The target is the bacterial small ribosomal subunit protein bS20.

Target sequence: MANIKSAKKRINQTNRRSEINKSRRSQIRSGIKNLHSLILNKKKEESRKKFLSIESALSKAVSKGIFKKNTASRVISRLSGKLKKISQ

Starting minibinder sequence: MKEFIKEFIDVLRKQGNLALESEEEVEEVEERLAGYEGSIEDLGDAVVDVQKAVAREKESYGEDVLDLIEDSRDEVRANLREFAREYREAQ

Predicted complex (target, then binder):
Amino acid sequence: MANIKSAKKRINQTNRRSEINKSRRSQIRSGIKNLHSLILNKKKEESRKKFLSIESALSKAVSKGIFKKNTASRVISRLSGKLKKISQ
Amino acid sequence: MKEFIKEFIDVLRKQGNLALESEEEVEEVEERLAGYEGSIEDLGDAVVDVQKAVAREKESYGEDVLDLIEDSRDEVRANLREFAREYREAQ
């Protein structure tokens, strides 16, 4: 028990840049989940605005090495396709 | 092993390498891993694969969340190696 907590403590030391990157990953993940909900509820204009925000955030995250380029490309392409399928 | 897994998942969350990071998502992942009988060496891949299984059950996540989970696999593996090493050195 104590050995596990000691190991955890040593790994969980952070610096400011690590915290910024963690926050960017979390915001992108939450944003994608939010966009999926907006699309399911057929909120076309809200979904379009959110998609543009996510596309911008993913592009920045790739340039900073936070997500892999191919991952971002697949996600953007799939979300764009879903957005175009919203009737009305 | 249960305590090791719980603390490893918390390490992943605090390092930003756990894609399913909400309290409810973490509980679900931990529940599925409660009966884990594999090696520590394979635990990182087990955590990634369990997250994908949990995400597949949530229609609102879609393939995009699965891609984000898979993107993290290398970082999860690295965190496991570091955590296991620190654990051995603390004994």

All structures and effects described here are computational predictions, not experimental measurements.

The substitution Y61→T, in a binder loop, leaves predicted affinity essentially unchanged from the starting design, which remains the reference. The tyrosine lies against target K33 and forms a backbone hydrogen bond to H36, whereas threonine makes no lasting contact. The aromatic ring seems dispensable in this setting.

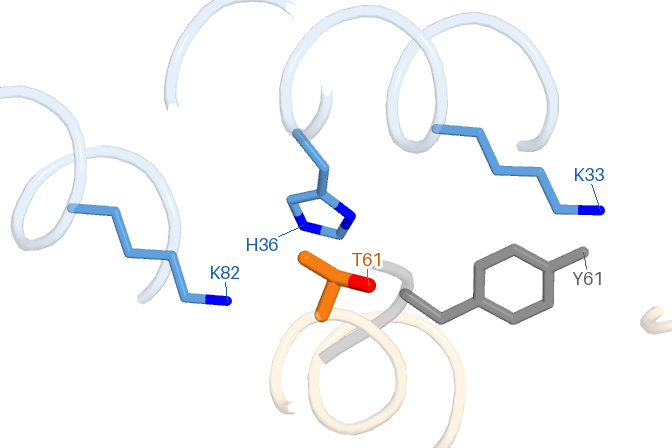
Y61→T near target K33, H36 and K82, with the old side chain in gray, the new one in orange and target residues in blue. Dashes in these pictures mark polar contacts in a single prediction; the discussion ignores those that don't recur across predictions.

With E3→W in binder helix 1, computed binding stays about level, and the substitution is not kept. Tryptophan touches the same target residues as glutamate, M1 and I4. A large aromatic surface apparently adds little at this end of the target.

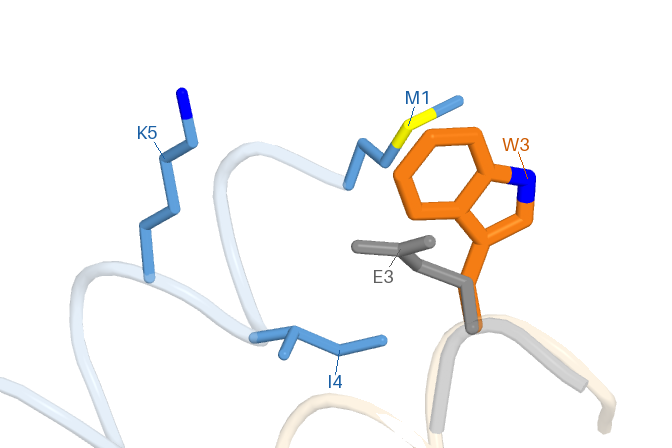
E3→W beside target M1, I4 and K5.

Predicted affinity increases with D64→E in binder helix 4. The aspartate hydrogen-bonds to target H36, rests against V75, R78 and L79, and forms salt bridges with R78 and K82. Glutamate gives up the R78 salt bridge, keeps the rest and reaches target I32. Nearby, binder V65 now meets I32 and binder L68 meets V75. The extra methylene probably improves the fit to this nonpolar patch while preserving the charge. This variant becomes the reference.

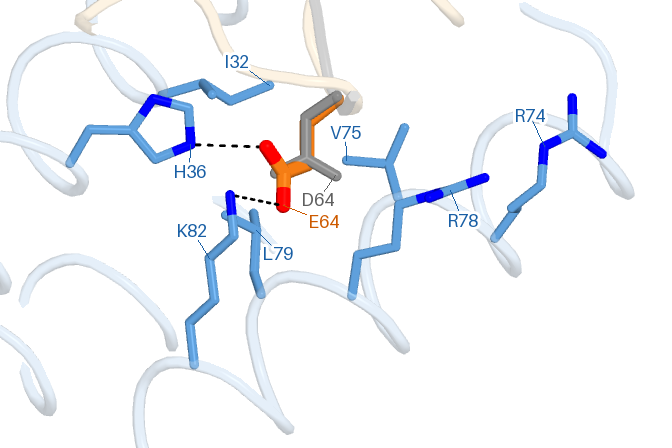
D64→E among target I32, H36, R74, V75, R78, L79 and K82.

The loop variant E21→S ranks worse than this reference. Glutamate hydrogen-bonds to target S26 and pairs with R29, and serine sustains neither interaction. It is presumably too short to span the gap, and it has no charge to offer the arginine.

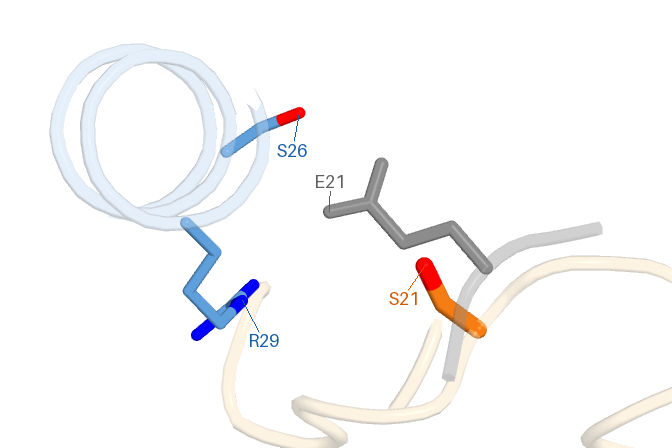
E21→S opposite target S26 and R29.

Computed binding goes down with S60→A, in the binder loop that carries Y61. Both residues hydrogen-bond to target H36 through the backbone, so the local contact does not explain the decline. The contacts of binder V65 with I32 and binder L68 with V75 disappear, which suggests a less favorable seating of helix 4 in this variant.

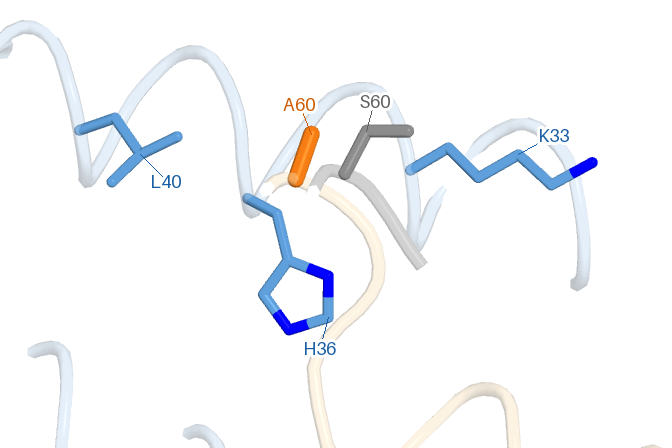
S60→A near target K33, H36 and L40.

At the same position, S60→R gives weaker predicted binding. Arginine only grazes target H36 and L40, and the backbone hydrogen bond is gone. Binder E64 and V65 also lose target I32, and binder L68 loses V75. A long, positive side chain may be hard to accommodate beside so basic a target.

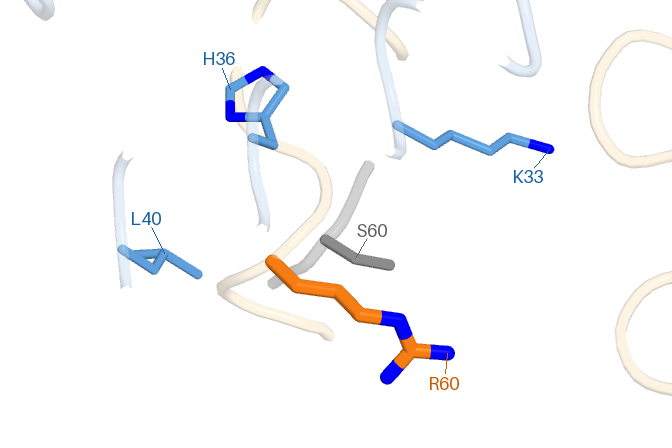
S60→R near target K33, H36 and L40.

Predicted affinity decreases when binder helix 1 carries E3→K. Lysine keeps the contact with target I4 and adds M1, while the distant helix 4 contacts with I32 and V75 loosen. Since neutral tryptophan is tolerated here, the positive charge is a more plausible cause than the loss of glutamate.

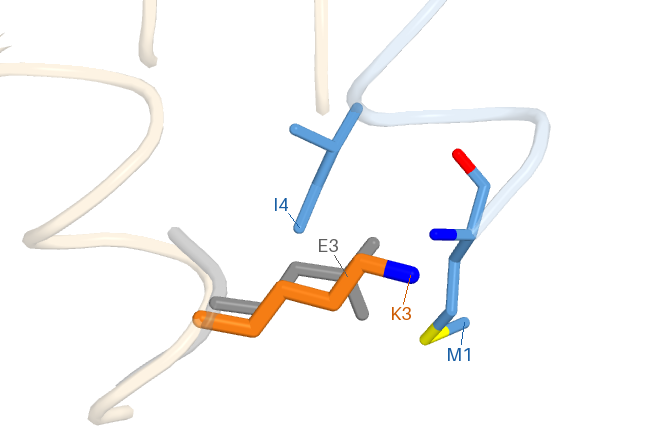
E3→K beside target M1 and I4.

A90→M, at the end of binder helix 4, ranks worse. Alanine touches only target N3, whereas methionine extends across S6, A7 and R10 as well. Binder V65 loses its contact with I32, but the contacts offer no clear explanation. Covering more of the target is not in itself an advantage.

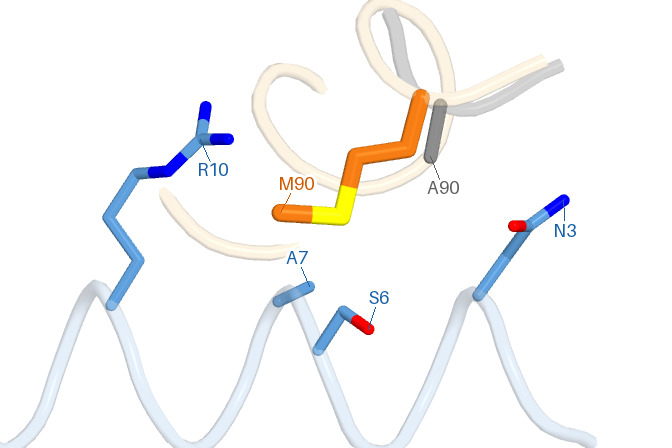
A90→M alongside target N3, S6, A7 and R10.

For N17→D, in the loop after binder helix 1, predicted binding is weaker. The asparagine has only marginal contact with target R25, and aspartate forms a salt bridge with it. An exposed ion pair may not repay the cost of stripping water from both charges. The helix 4 contacts with target I32 and V75 are also reduced.

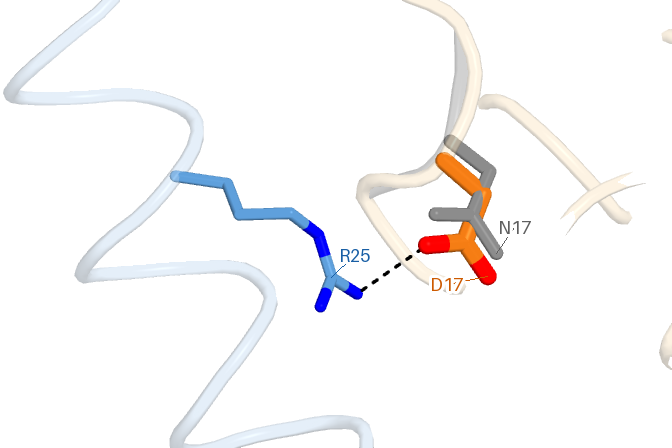
N17→D next to target R25.

Computed binding falls with E7→Y in binder helix 1. Glutamate lies against target I4 and K8 and forms a salt bridge with the lysine. Tyrosine retains the packing and adds K5, but cannot form the ion pair. Charge complementarity appears to matter more here than added surface.

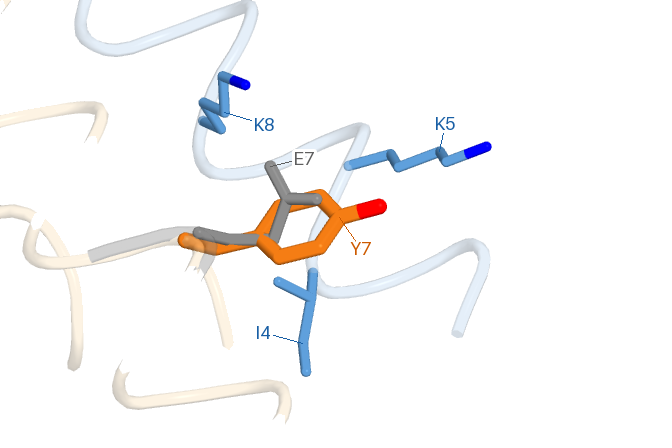
E7→Y facing target I4, K5 and K8.

The binder loop substitution G16→N causes a large decrease in predicted affinity. Glycine forms a backbone hydrogen bond to target R29. Asparagine keeps it, adds another to R25, and both touches and hydrogen-bonds to K22. However, binder A19 loses R29, and binder E64 and V65 lose I32. The loop may depend on the small size or backbone freedom of glycine to sit properly.

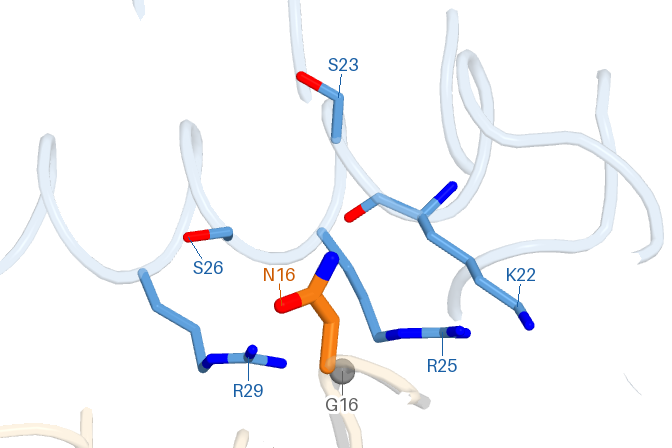
G16→N near target K22, S23, R25, S26 and R29.

R13→D, late in binder helix 1, ranks worse. Arginine scarcely reaches target K22, while the aspartate variant forms a backbone hydrogen bond to it, so the contacts do not account for the result. One possibility is that aspartate, a poor helix former, unsettles this part of the binder.

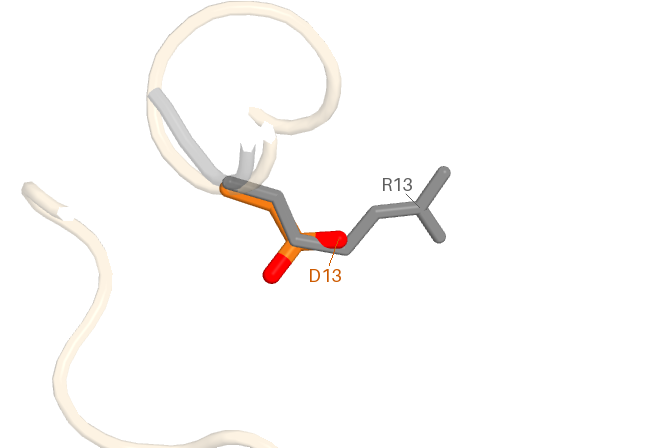
The site of R13→D, with no target residue close enough to be drawn.

With N17→L in the binder loop, predicted binding is stronger. Leucine settles against target R25, which asparagine only brushes. Arginine offers methylene groups and a flat guanidinium face as well as a charge, and the contrast with aspartate suggests that this one is better met by nonpolar packing. The gain comes despite the loss of the K14–N12, S60–H36 and E64–I32 contacts (binder residue first). This variant, carrying E64 and L17, becomes the reference.

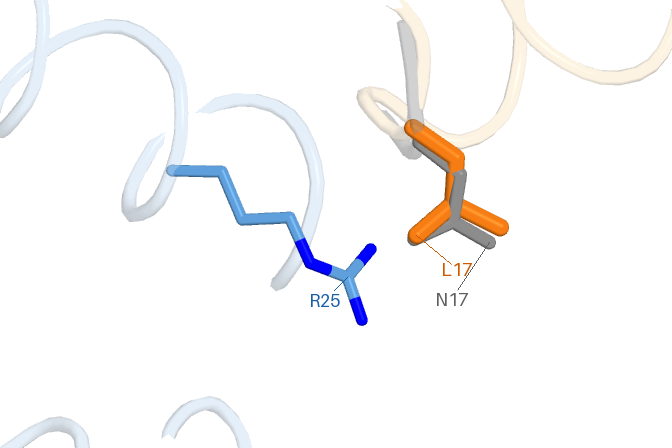
N17→L next to target R25.

Computed binding drops sharply with A19→Q in the same loop. Alanine simply rests against target R29, and glutamine adds side-chain and backbone hydrogen bonds to it. Meanwhile, binder G16 loses its hydrogen bond to R29, and binder E21 leaves S26 and R29 for K33. The larger side chain seems to displace a more valuable network around the arginine.

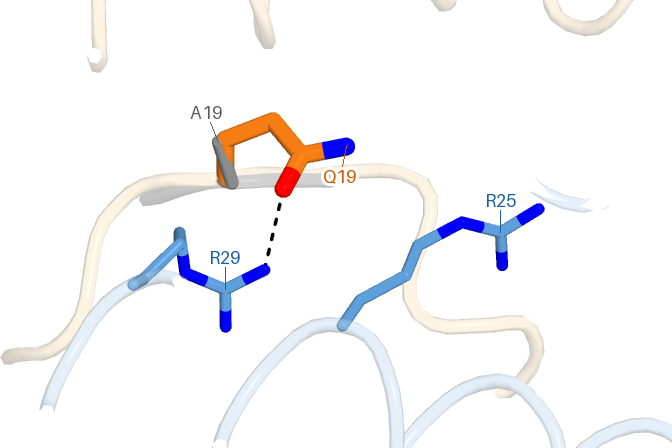
A19→Q near target R25 and R29.

D71→L, in binder helix 4, ranks far worse. The aspartate nestles against target F67, K68 and T71, hydrogen-bonding to the backbone of K68 and to T71. Leucine cannot make these side-chain hydrogen bonds, and the variant yields no reliable binding geometry from which to read new contacts. The carboxylate probably anchors the binder where this target loop meets a helix.

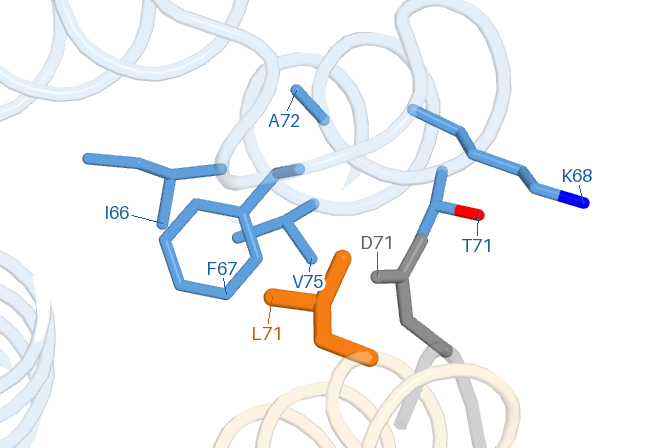
D71→L near target I66, F67, K68, T71, A72 and V75.

When S60→A is made in the reference that carries L17, predicted affinity increases. Here the serine only skims target K33 and H36, and alanine restores the backbone hydrogen bond to H36. Binder Y61 gains one to H36 too, while binder E64 regains I32 and binder L68 regains V75. The opposite results of this substitution suggest that what counts is the seating of the loop and helix 4 in each background, more than the side chain itself. A60 joins the reference.

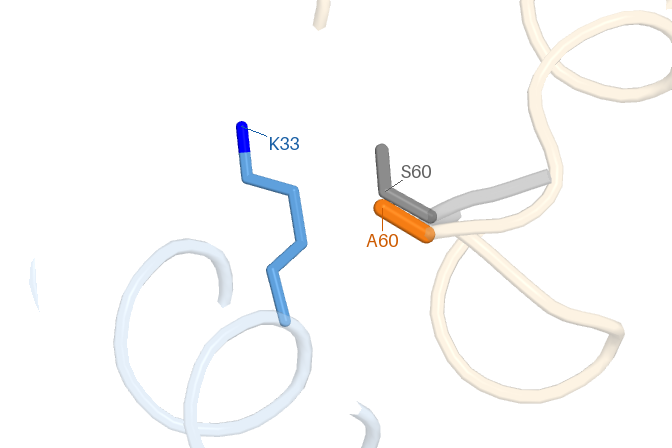
S60→A beside target K33.

Predicted binding is much weaker with the loop substitution E21→N. The hydrogen bond to target S26 and the salt bridge with R29 give way to glancing contacts. As with serine, a shorter, neutral side chain does not replace glutamate, which points to a need for its reach, its charge or both.

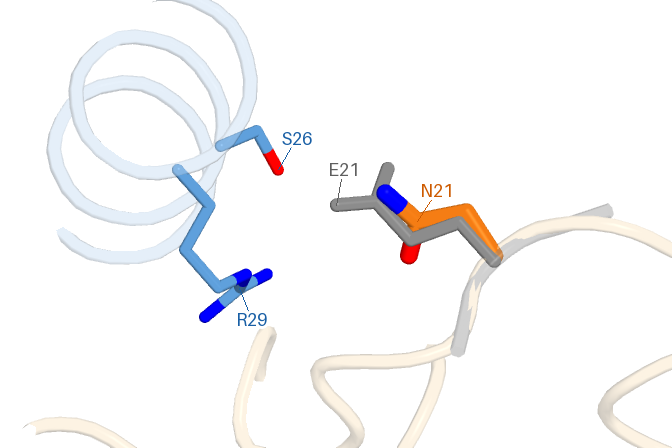
E21→N opposite target S26 and R29.

D74→E in binder helix 4 ranks about the same as the reference and is not carried forward. Either acid forms a salt bridge with target K68. The flexible lysine can presumably adapt to both lengths.

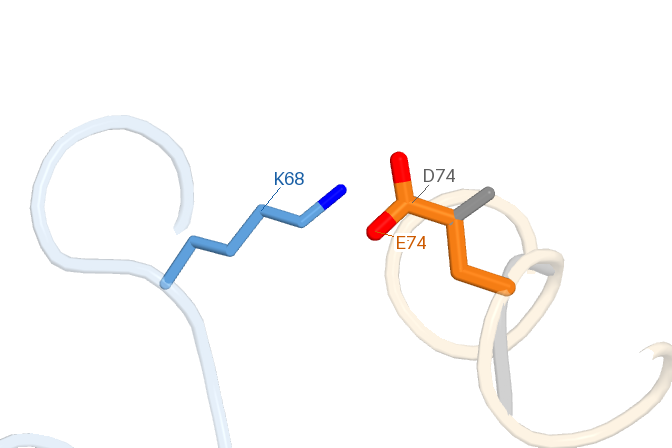
D74→E beside target K68.

Computed binding goes up with E86→L, also in helix 4. Glutamate lies against target A7 and R10 and forms a salt bridge with the arginine. Leucine gives up the ion pair but keeps the packing and extends it to I11, which binder V11 now touches too. A more continuous hydrophobic patch likely outweighs the lost charge, and the substitution is kept.

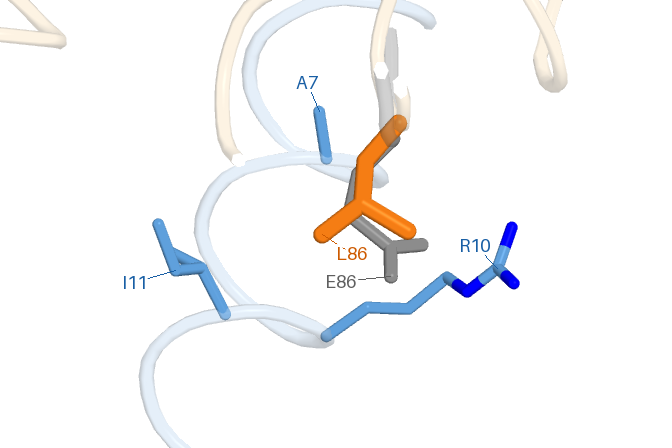
E86→L against target A7, R10 and I11.

The best design overall combines N17→L, S60→A, D64→E and E86→L, and its predicted binding is far stronger than that of the starting design.

Final sequence: MKEFIKEFIDVLRKQGLLALESEEEVEEVEERLAGYEGSIEDLGDAVVDVQKAVAREKEAYGEEVLDLIEDSRDEVRANLREFARLYREAQ

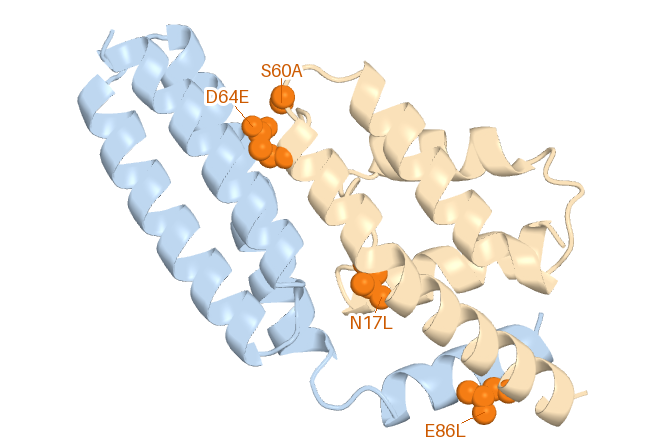
The whole final complex, with the target in pale blue, the binder in pale orange and the side chains that differ from the start as orange spheres.

The predictions favor a binder that meets this basic target with well-placed acids and covers its nonpolar patches closely. Along the target's N-terminal helix, binder F4, V11, F83, L86 and Y87 cover I4, A7 and I11, with leucine preferred to glutamate at 86. Binder E7 and D10 pair with target K8, and binder E89 pairs with R10.

Around target R25, S26 and R29, the favored binder loop has glycine at 16, nonpolar leucine at 17, small alanine at 19 and glutamate at 21. On helix 4, binder E64 combines packing against target I32, V75 and L79 with polar bonds to H36 and K82, supported by binder V65 and L68. Binder D71 supplies hydrogen bonds to the target's K68 backbone and T71, while either acid serves at 74. Alanine at 60 is favored only in the background containing L17.

The changes to avoid, by these predictions, are enlarging binder positions 16, 19 or 90, removing the acids at 7, 21 or 71, and introducing a positive charge at 3 or 60. Extra negative charge is not a general remedy, as aspartate at 13 and 17 shows, and a new contact is of little use if it disturbs those that already position the binder.